The target is a bacteriocin from Lysinibacillus, or possibly one domain of it: MSNFLNNLIQPAARYDCSNKVFYKWCQGDSRCATQGMIGTLGRWVDANNTSVICDANIQLCNCGCTK

The starting binder is a nanobody of 126 residues: QVQLQESGGGLVAAGGSLRLSCAASGNIDTAMLMGWYRQAPGKERELVASINFFGGTNYADSVKGRFTISRDNAKNTVYLAMASLKPEDTAVYYCAASPIDYIDLTGLTESDFDYWGQGTQVTVSS

Predicted starting complex, target first:
Amino acid sequence: MSNFLNNLIQPAARYDCSNKVFYKWCQGDSRCATQGMIGTLGRWVDANNTSVICDANIQLCNCGCTK
Amino acid sequence: QVQLQESGGGLVAAGGSLRLSCAASGNIDTAMLMGWYRQAPGKERELVASINFFGGTNYADSVKGRFTISRDNAKNTVYLAMASLKPEDTAVYYCAASPIDYIDLTGLTESDFDYWGQGTQVTVSS
Repeated sequence: MSNFLNNLIQPAARYDCSNKVFYKWCQGDSRCATQGMIGTLGRWVDANNTSVICDANIQLCNCGCTK
Repeated sequence: QVQLQESGGGLVAAGGSLRLSCAASGNIDTAMLMGWYRQAPGKERELVASINFFGGTNYADSVKGRFTISRDNAKNTVYLAMASLKPEDTAVYYCAASPIDYIDLTGLTESDFDYWGQGTQVTVSS
């Protein structure tokens, strides 16, 4: 049984990655820690529900997300 | 390239309410992190409220319980609902945005925001 529970019945297919966005965020990453920095990470998610992963690959975009 | 357009400022009596809006040009990935700053005459600009892409929020202590930040990702727009306004809330309010989000919104500084609006005046009369 799916752990996807809510009290609303949602139509399938609205969250199908046909409209996706590259979501970027700042987070600690060991590849940046040797430079004394945190990372800018990113991955493709559905533009209408960012909990829907369109590509499981999390990319390191750069080190130095801190300002 | 990315433009932020504030609206909704004006003159209001103490105890009153206003709702500020800020629309970001471009697609949703230009404004993952959004926030509202304000600057009163003779004071440093301060972060009032911030909201991440998932709807997590953070507020300055001086506005907690009175102000509510929200966003509409379909419109690429952030809002600030201000209630129980006080003369001390008088300031120019600036919308700010970044294409890079944060999960934890504590400790943000102005350098975390890449794009800024021109500001909208809010004046609260006693």

The site lies mostly on the target's strands, around V21 to C26. At the start, the binder's CDR1 loop rests against target V21 and Y23, CDR2 meets Y23 and T50, and CDR3 runs along Y23 to C26, making backbone hydrogen bonds there. Residues are numbered sequentially along each chain, not by an antibody scheme.

All structures and binding outcomes here are computed, and none is measured. Each mutant is built on and compared with the best design so far, called the reference.

## Mutant 1: M32V/P99I

The predicted outcome for M32V/P99I is a loss of affinity. In the reference, binder M32 in CDR1 lies against target V21 and Y23, while P99 in CDR3 grazes target K24. Valine may be too short to replace methionine, and removing proline may loosen the loop, but the mutant cannot be placed reliably enough to check either idea.

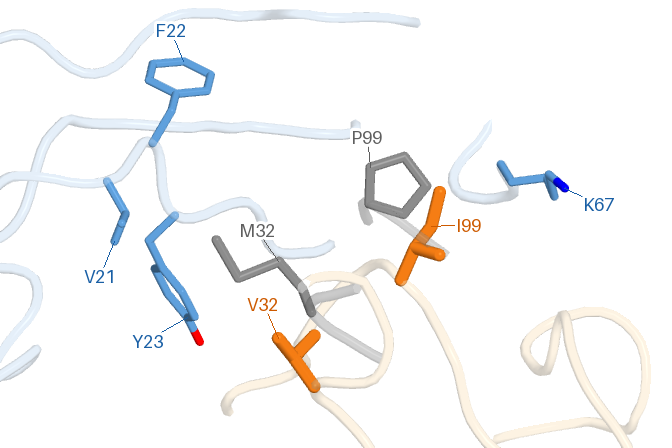
M32V/P99I near target V21, F22, Y23 and K67, with old side chains in gray, new ones in orange and target residues in blue. Here and below, any dashes link polar atoms that lie close in one sampled model; the discussion ignores those that don't recur across predictions.

## Mutant 2: P99D/Y102K

Predicted affinity for the P99D/Y102K mutant goes up. Binder D99 packs against target K24 and forms a salt bridge with it, which proline cannot do. Binder position 102 moves from target C26 to K67, and contact with target V21 passes from binder D29 and M32 to T30 and F53. The new charge pair is a plausible cause, though neither change is tested alone. Both are carried forward.

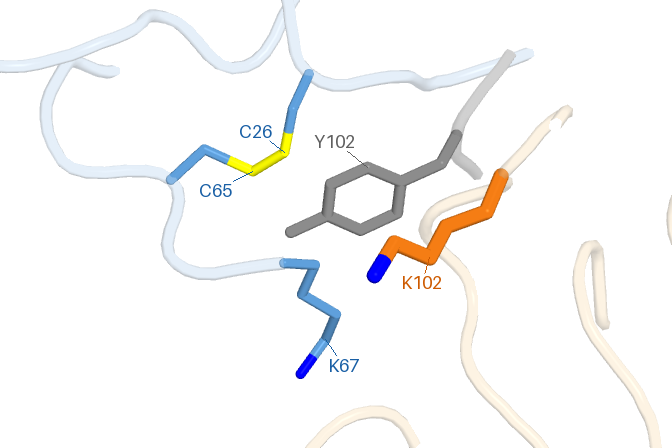
Y102K with target C26, C65 and K67.

## Mutant 3: M32L/I103L

The M32L/I103L mutant is predicted to bind more tightly than the reference. Binder L32 sits against target Y23 as methionine did, and position 103 in CDR3 only brushes that ring before and after. Nearby, binder D29 gains contact with target V21 and F22 as T30 leaves V21. Leucine, being less flexible than methionine, may seat CDR1 better. This mutant becomes the reference.

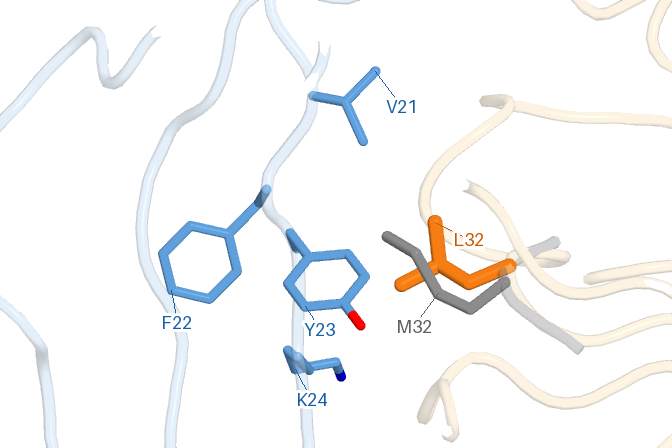
M32L beside target V21, F22, Y23 and K24.

## Mutant 4: L32I/L103E

For L32I/L103E, the prediction is a large loss of affinity. Binder I32 still meets target Y23, while E103 loses leucine's faint touch on it. So small a difference in contacts does not explain the drop. Isoleucine's branch next to the backbone could distort CDR1, or glutamate's charge could be costly near an aromatic surface.

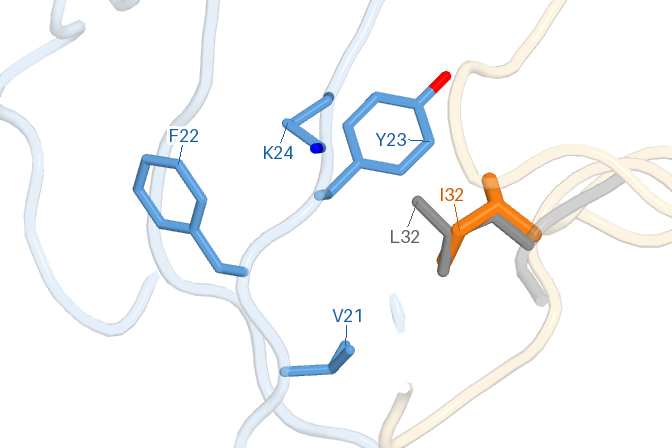
L32I beside target V21, F22, Y23 and K24.

## Mutant 5: F54Y/D114Y

Predicted affinity for F54Y/D114Y falls sharply. In the reference, binder F54 in CDR2 rests on target Y23 and T50, and D114 in CDR3 forms a salt bridge with target K67. The mutant has no dependable modelled position. Tyrosine at 114 removes the charge needed for that bridge, a likely cost, though the added hydroxyl at 54 may also contribute.

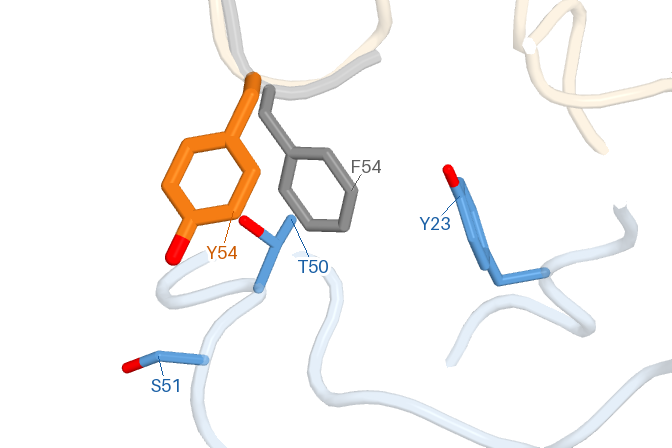
F54Y, laid onto the reference pose, with target Y23, T50 and S51.

## Mutant 6: I100F/G107R

The I100F/G107R complex is predicted to be much weaker than the reference. Binder I100 in CDR3 nestles among target K24, W25, T40, C65 and K67, whereas G107 makes no lasting contact. The mutant's placement is uncertain. A phenyl ring may be too bulky for the space around I100, or replacing glycine may restrict the loop's shape.

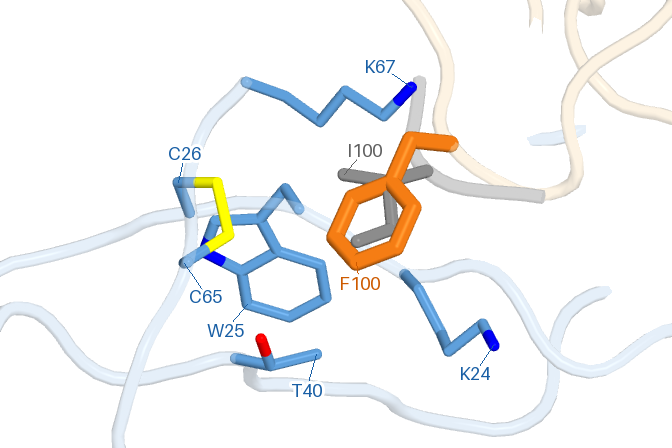
I100F among target K24, W25, C26, T40, C65 and K67.

## Mutant 7: L32F/F54L

The computed outcome for L32F/F54L is a loss of affinity. Binder F32 reaches target F22 as well as Y23, but L54 keeps only T50 and lets go of Y23. Binder D29 also loses its packing against target V21 and F22, as does D99 against K24. A larger side chain can thus add a contact in a mutant that loses others.

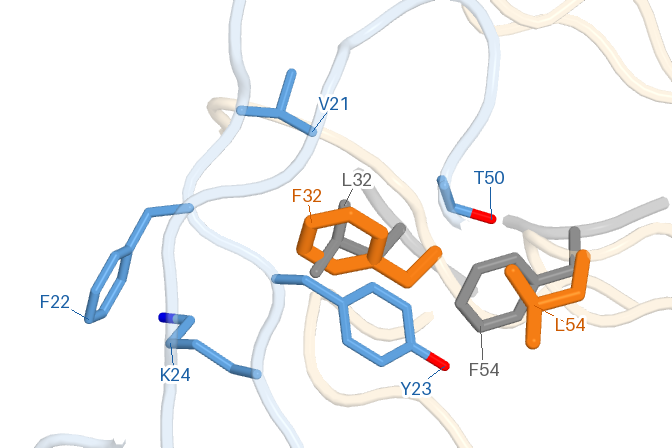
L32F/F54L with target V21 to K24 and T50.

## Mutant 8: S111E/D114Y

Predicted affinity for S111E/D114Y drops steeply. Binder Y114 packs against target T66 and hydrogen-bonds to it, but the salt bridge to K67 is gone. The light touch of binder position 111 likewise moves from K67 to T66, and binder I100 and K102 both lose K67. This suggests that D114 holds the lysine where other CDR3 residues can use it, although S111E may share the blame.

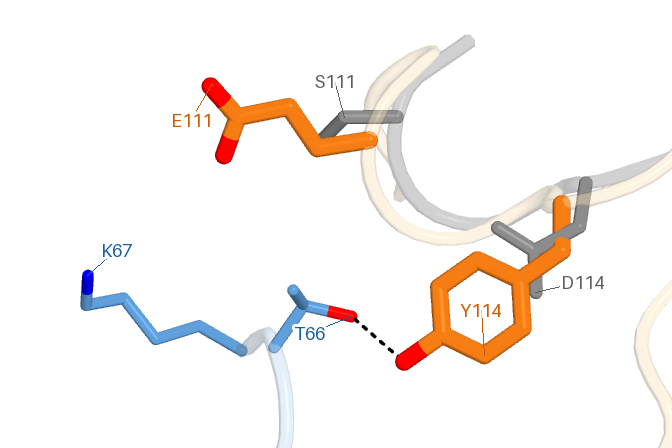
S111E/D114Y with target T66 and K67.

## Mutant 9: F54Y/S98R

The F54Y/S98R mutant is expected to bind far less tightly than the reference. Binder Y54 retains target Y23 but loses T50. In CDR3, R98 hydrogen-bonds to the backbone of target T66, where serine only grazed K67. The binder shifts, and its D29 and L32 lose their packing along target V21 to Y23. The new hydrogen bond seems a poor exchange for that CDR1 packing.

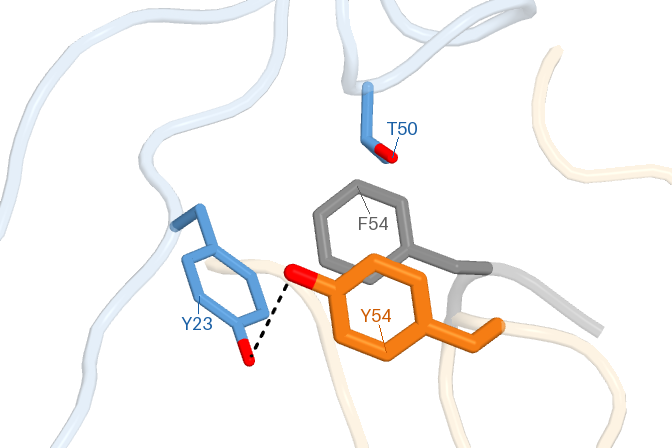
F54Y with target Y23 and T50.

## Mutant 10: L32M

The predicted result of L32M is a loss of affinity. Methionine still lies against target Y23, but binder D29 comes away from target V21 and F22. This single reversal isolates one of the changes in mutant 3 and supports leucine at 32. Its advantage may lie in how it positions the neighbouring part of CDR1.

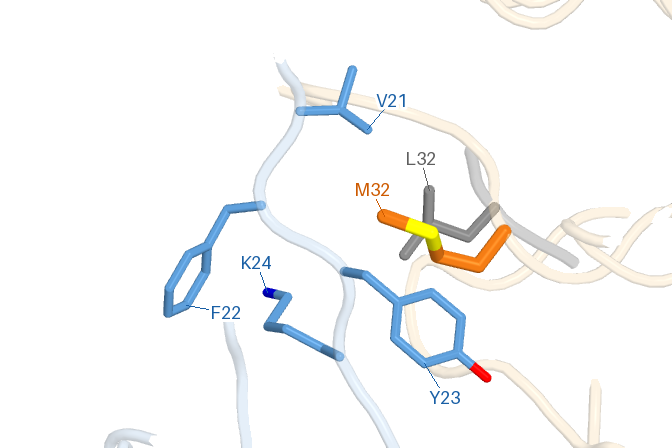
L32M beside target V21, F22, Y23 and K24.

## Mutant 11: S111P/F113Y

Predicted affinity for S111P/F113Y goes down a long way. Binder S111 and F113 only skim target K67 in the reference, so their direct contacts explain little, and no trustworthy arrangement emerges for the mutant. Proline's backbone constraint or tyrosine's hydroxyl could disturb the stretch of CDR3 that presents D114.

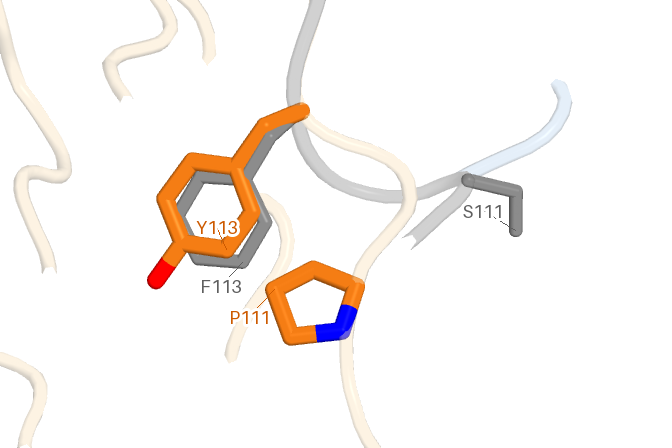
S111P/F113Y, laid onto the reference pose, with no target residue close enough to draw.

## Mutant 12: L32M/F54L

The L32M/F54L complex is modelled as weaker than the reference. Binder M32 keeps target Y23, while D29 again leaves target V21 and F22, and T30 picks up V21. Binder L54 touches target T50 but not Y23, as in mutant 7, suggesting that leucine cannot span both. Because L32M is already unfavorable alone, the separate cost of F54L is unknown.

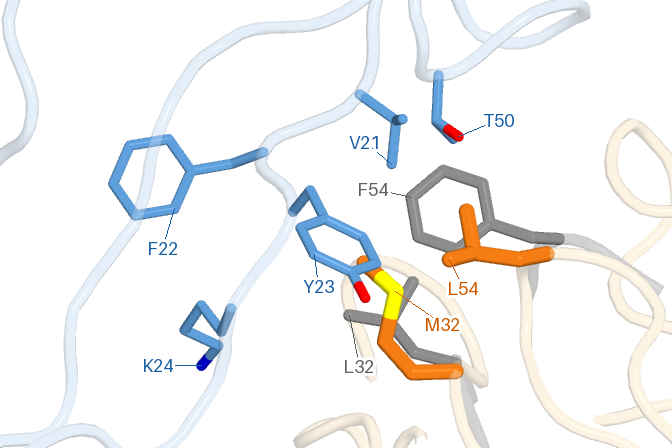
L32M/F54L with target V21 to K24 and T50.

## Mutant 13: I100V/F113Y

For I100V/F113Y, a loss of affinity is predicted. Binder V100, a carbon smaller than isoleucine, keeps target K24, W25 and K67 but no longer reaches T40 or C65. Binder Y113 has no stable contact, and D29 loses target V21 and F22. An underfilled space at 100 is a reasonable inference, though F113Y cannot be excluded.

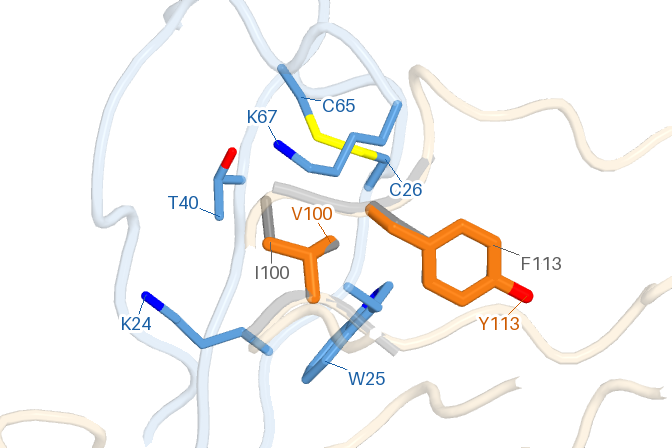
I100V/F113Y with target K24, W25, C26, T40, C65 and K67.

## Mutant 14: L103I

Predicted affinity for L103I stays about the same. Either side chain at binder position 103 makes only glancing contact with target Y23. Together with mutant 10, this points to M32L as the useful change in mutant 3. The reference keeps L103.

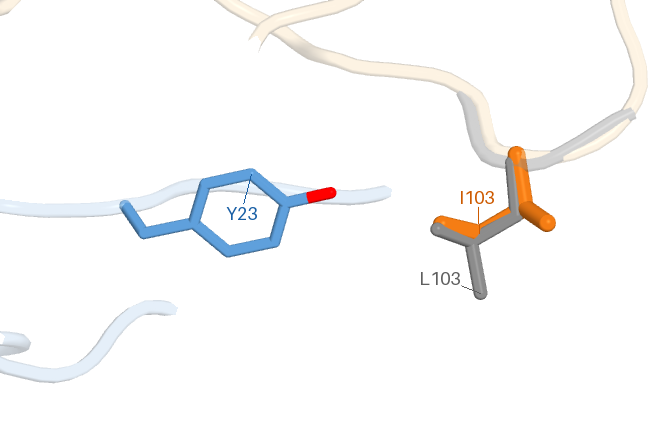
L103I near target Y23.

## Mutant 15: F113N/D114G

The F113N/D114G mutant is predicted to bind much less tightly than the reference. It gives up the binder acid that pairs with target K67, along with an aromatic residue that lightly touches that lysine. Its new contacts cannot be assigned with confidence. Every mutant lacking D114 fares badly, which fits an important salt bridge, but each also carries a second change.

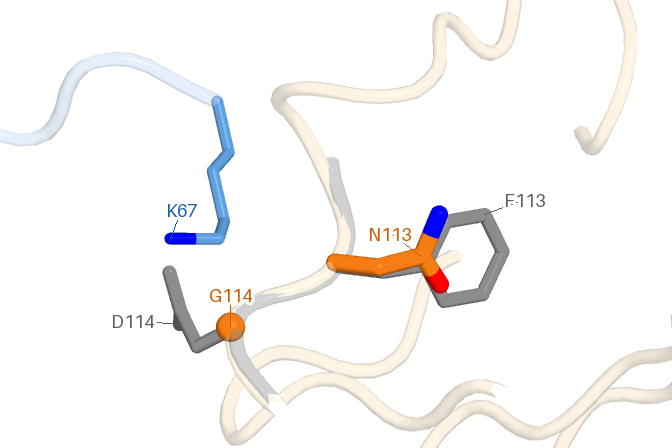
F113N/D114G, laid onto the reference pose, with target K67.

## Mutant 16: F53V/I100V

The modelled outcome for F53V/I100V is a loss of affinity. Binder F53 in CDR2 covers target V21, Y23 and T50, whereas valine packs only against Y23, with a backbone hydrogen bond to T50. Binder V100 again falls short of target T40 and C65. CDR1 rearranges, finding new contacts as L32 leaves target Y23. Both changes shrink hydrophobic side chains, and the new contacts apparently do not compensate.

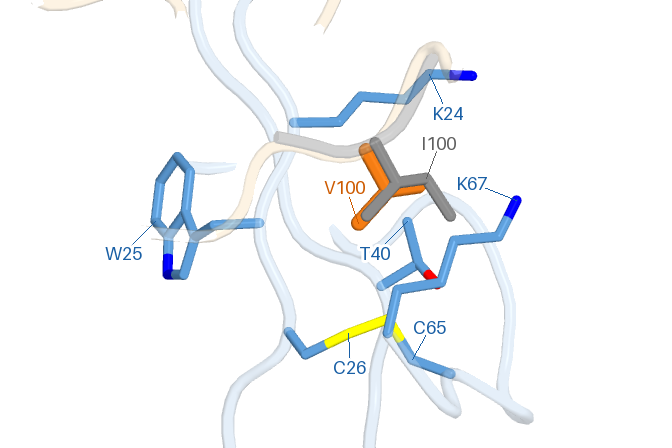
I100V among target K24, W25, C26, T40, C65 and K67.

## Mutant 17: I100F/L103H

Predicted affinity for I100F/L103H falls heavily. The changes replace the binder's closely packed I100 and its peripheral L103, and the mutant settles into no convincing position on the target. The parallel with mutant 6 suggests that phenylalanine fits poorly beside target W25, although neither mutant isolates it.

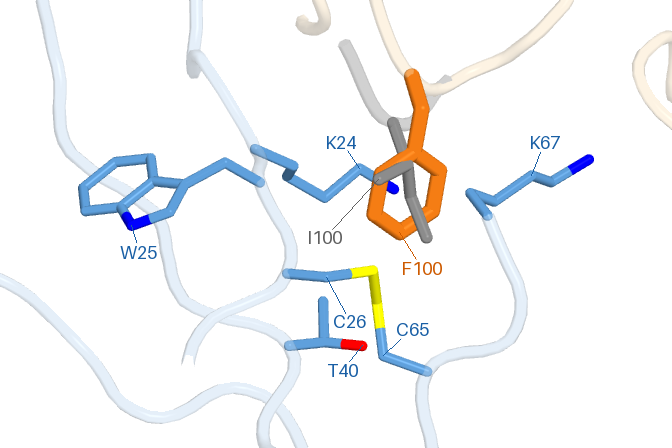
I100F with target K24, W25, C26, T40, C65 and K67.

## Mutant 18: T30M

The T30M complex is predicted to be tighter than the reference. Binder T30 in CDR1 has no persistent contact, whereas the longer, nonpolar methionine reaches target V21, probably covering more hydrophobic surface. Binder D29 stops packing against target F22, and binder S111 gains a backbone hydrogen bond to target K67. As the only change, T30M earns the credit and is kept.

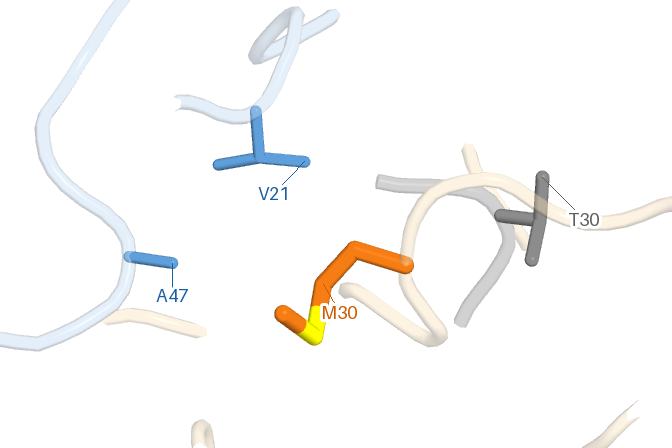
T30M, with the old binder laid onto the new pose, near target V21 and A47.

## The final design and what the target wants

The best design is mutant 18, which carries T30M/M32L/P99D/Y102K/I103L: QVQLQESGGGLVAAGGSLRLSCAASGNIDMALLMGWYRQAPGKERELVASINFFGGTNYADSVKGRFTISRDNAKNTVYLAMASLKPEDTAVYYCAASDIDKLDLTGLTESDFDYWGQGTQVTVSS

Its predicted binding is far better than that of the starting nanobody, though confidence in the modelled interface is only moderate.

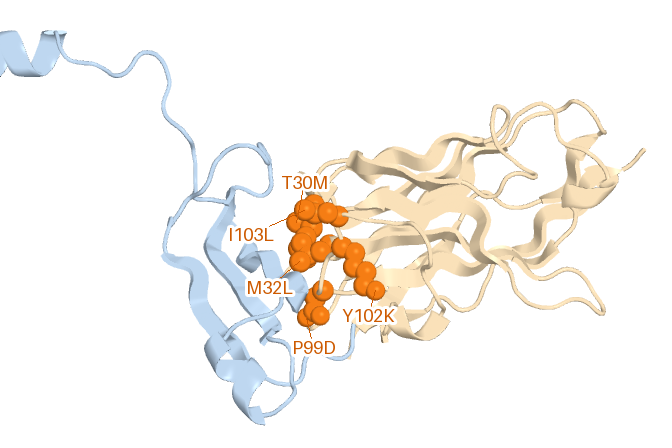
The whole final complex, with the target in pale blue, the binder in pale orange and side chains that differ from the start as orange spheres.

Over target V21 and Y23, the predictions favor hydrophobic side chains of a particular shape. Methionine at binder position 30 and leucine at 32 have the clearest support, each from a single change. Paired changes suggest keeping phenylalanine at 53 and 54, where each ring spans target Y23 and T50. Beside target W25, isoleucine appears the best fit of those tried at binder position 100, while its neighbour D101, never varied, hydrogen-bonds to target Y23 and the backbone of K24.

At the target's lysines, the predictions favor acidic partners: binder D99 for K24, and D114 for K67, which binder K102 and S111 also contact. Binder position 103 accepts leucine or isoleucine about equally.

The predictions disfavor mutants that remove D114, enlarge or shrink I100, replace the CDR2 phenylalanines or alter the CDR3 stretch from 111 to 113, though these warnings all rest on paired changes. They also caution against gaining a contact at target T66 at the expense of K67 or of the packing along V21 to Y23.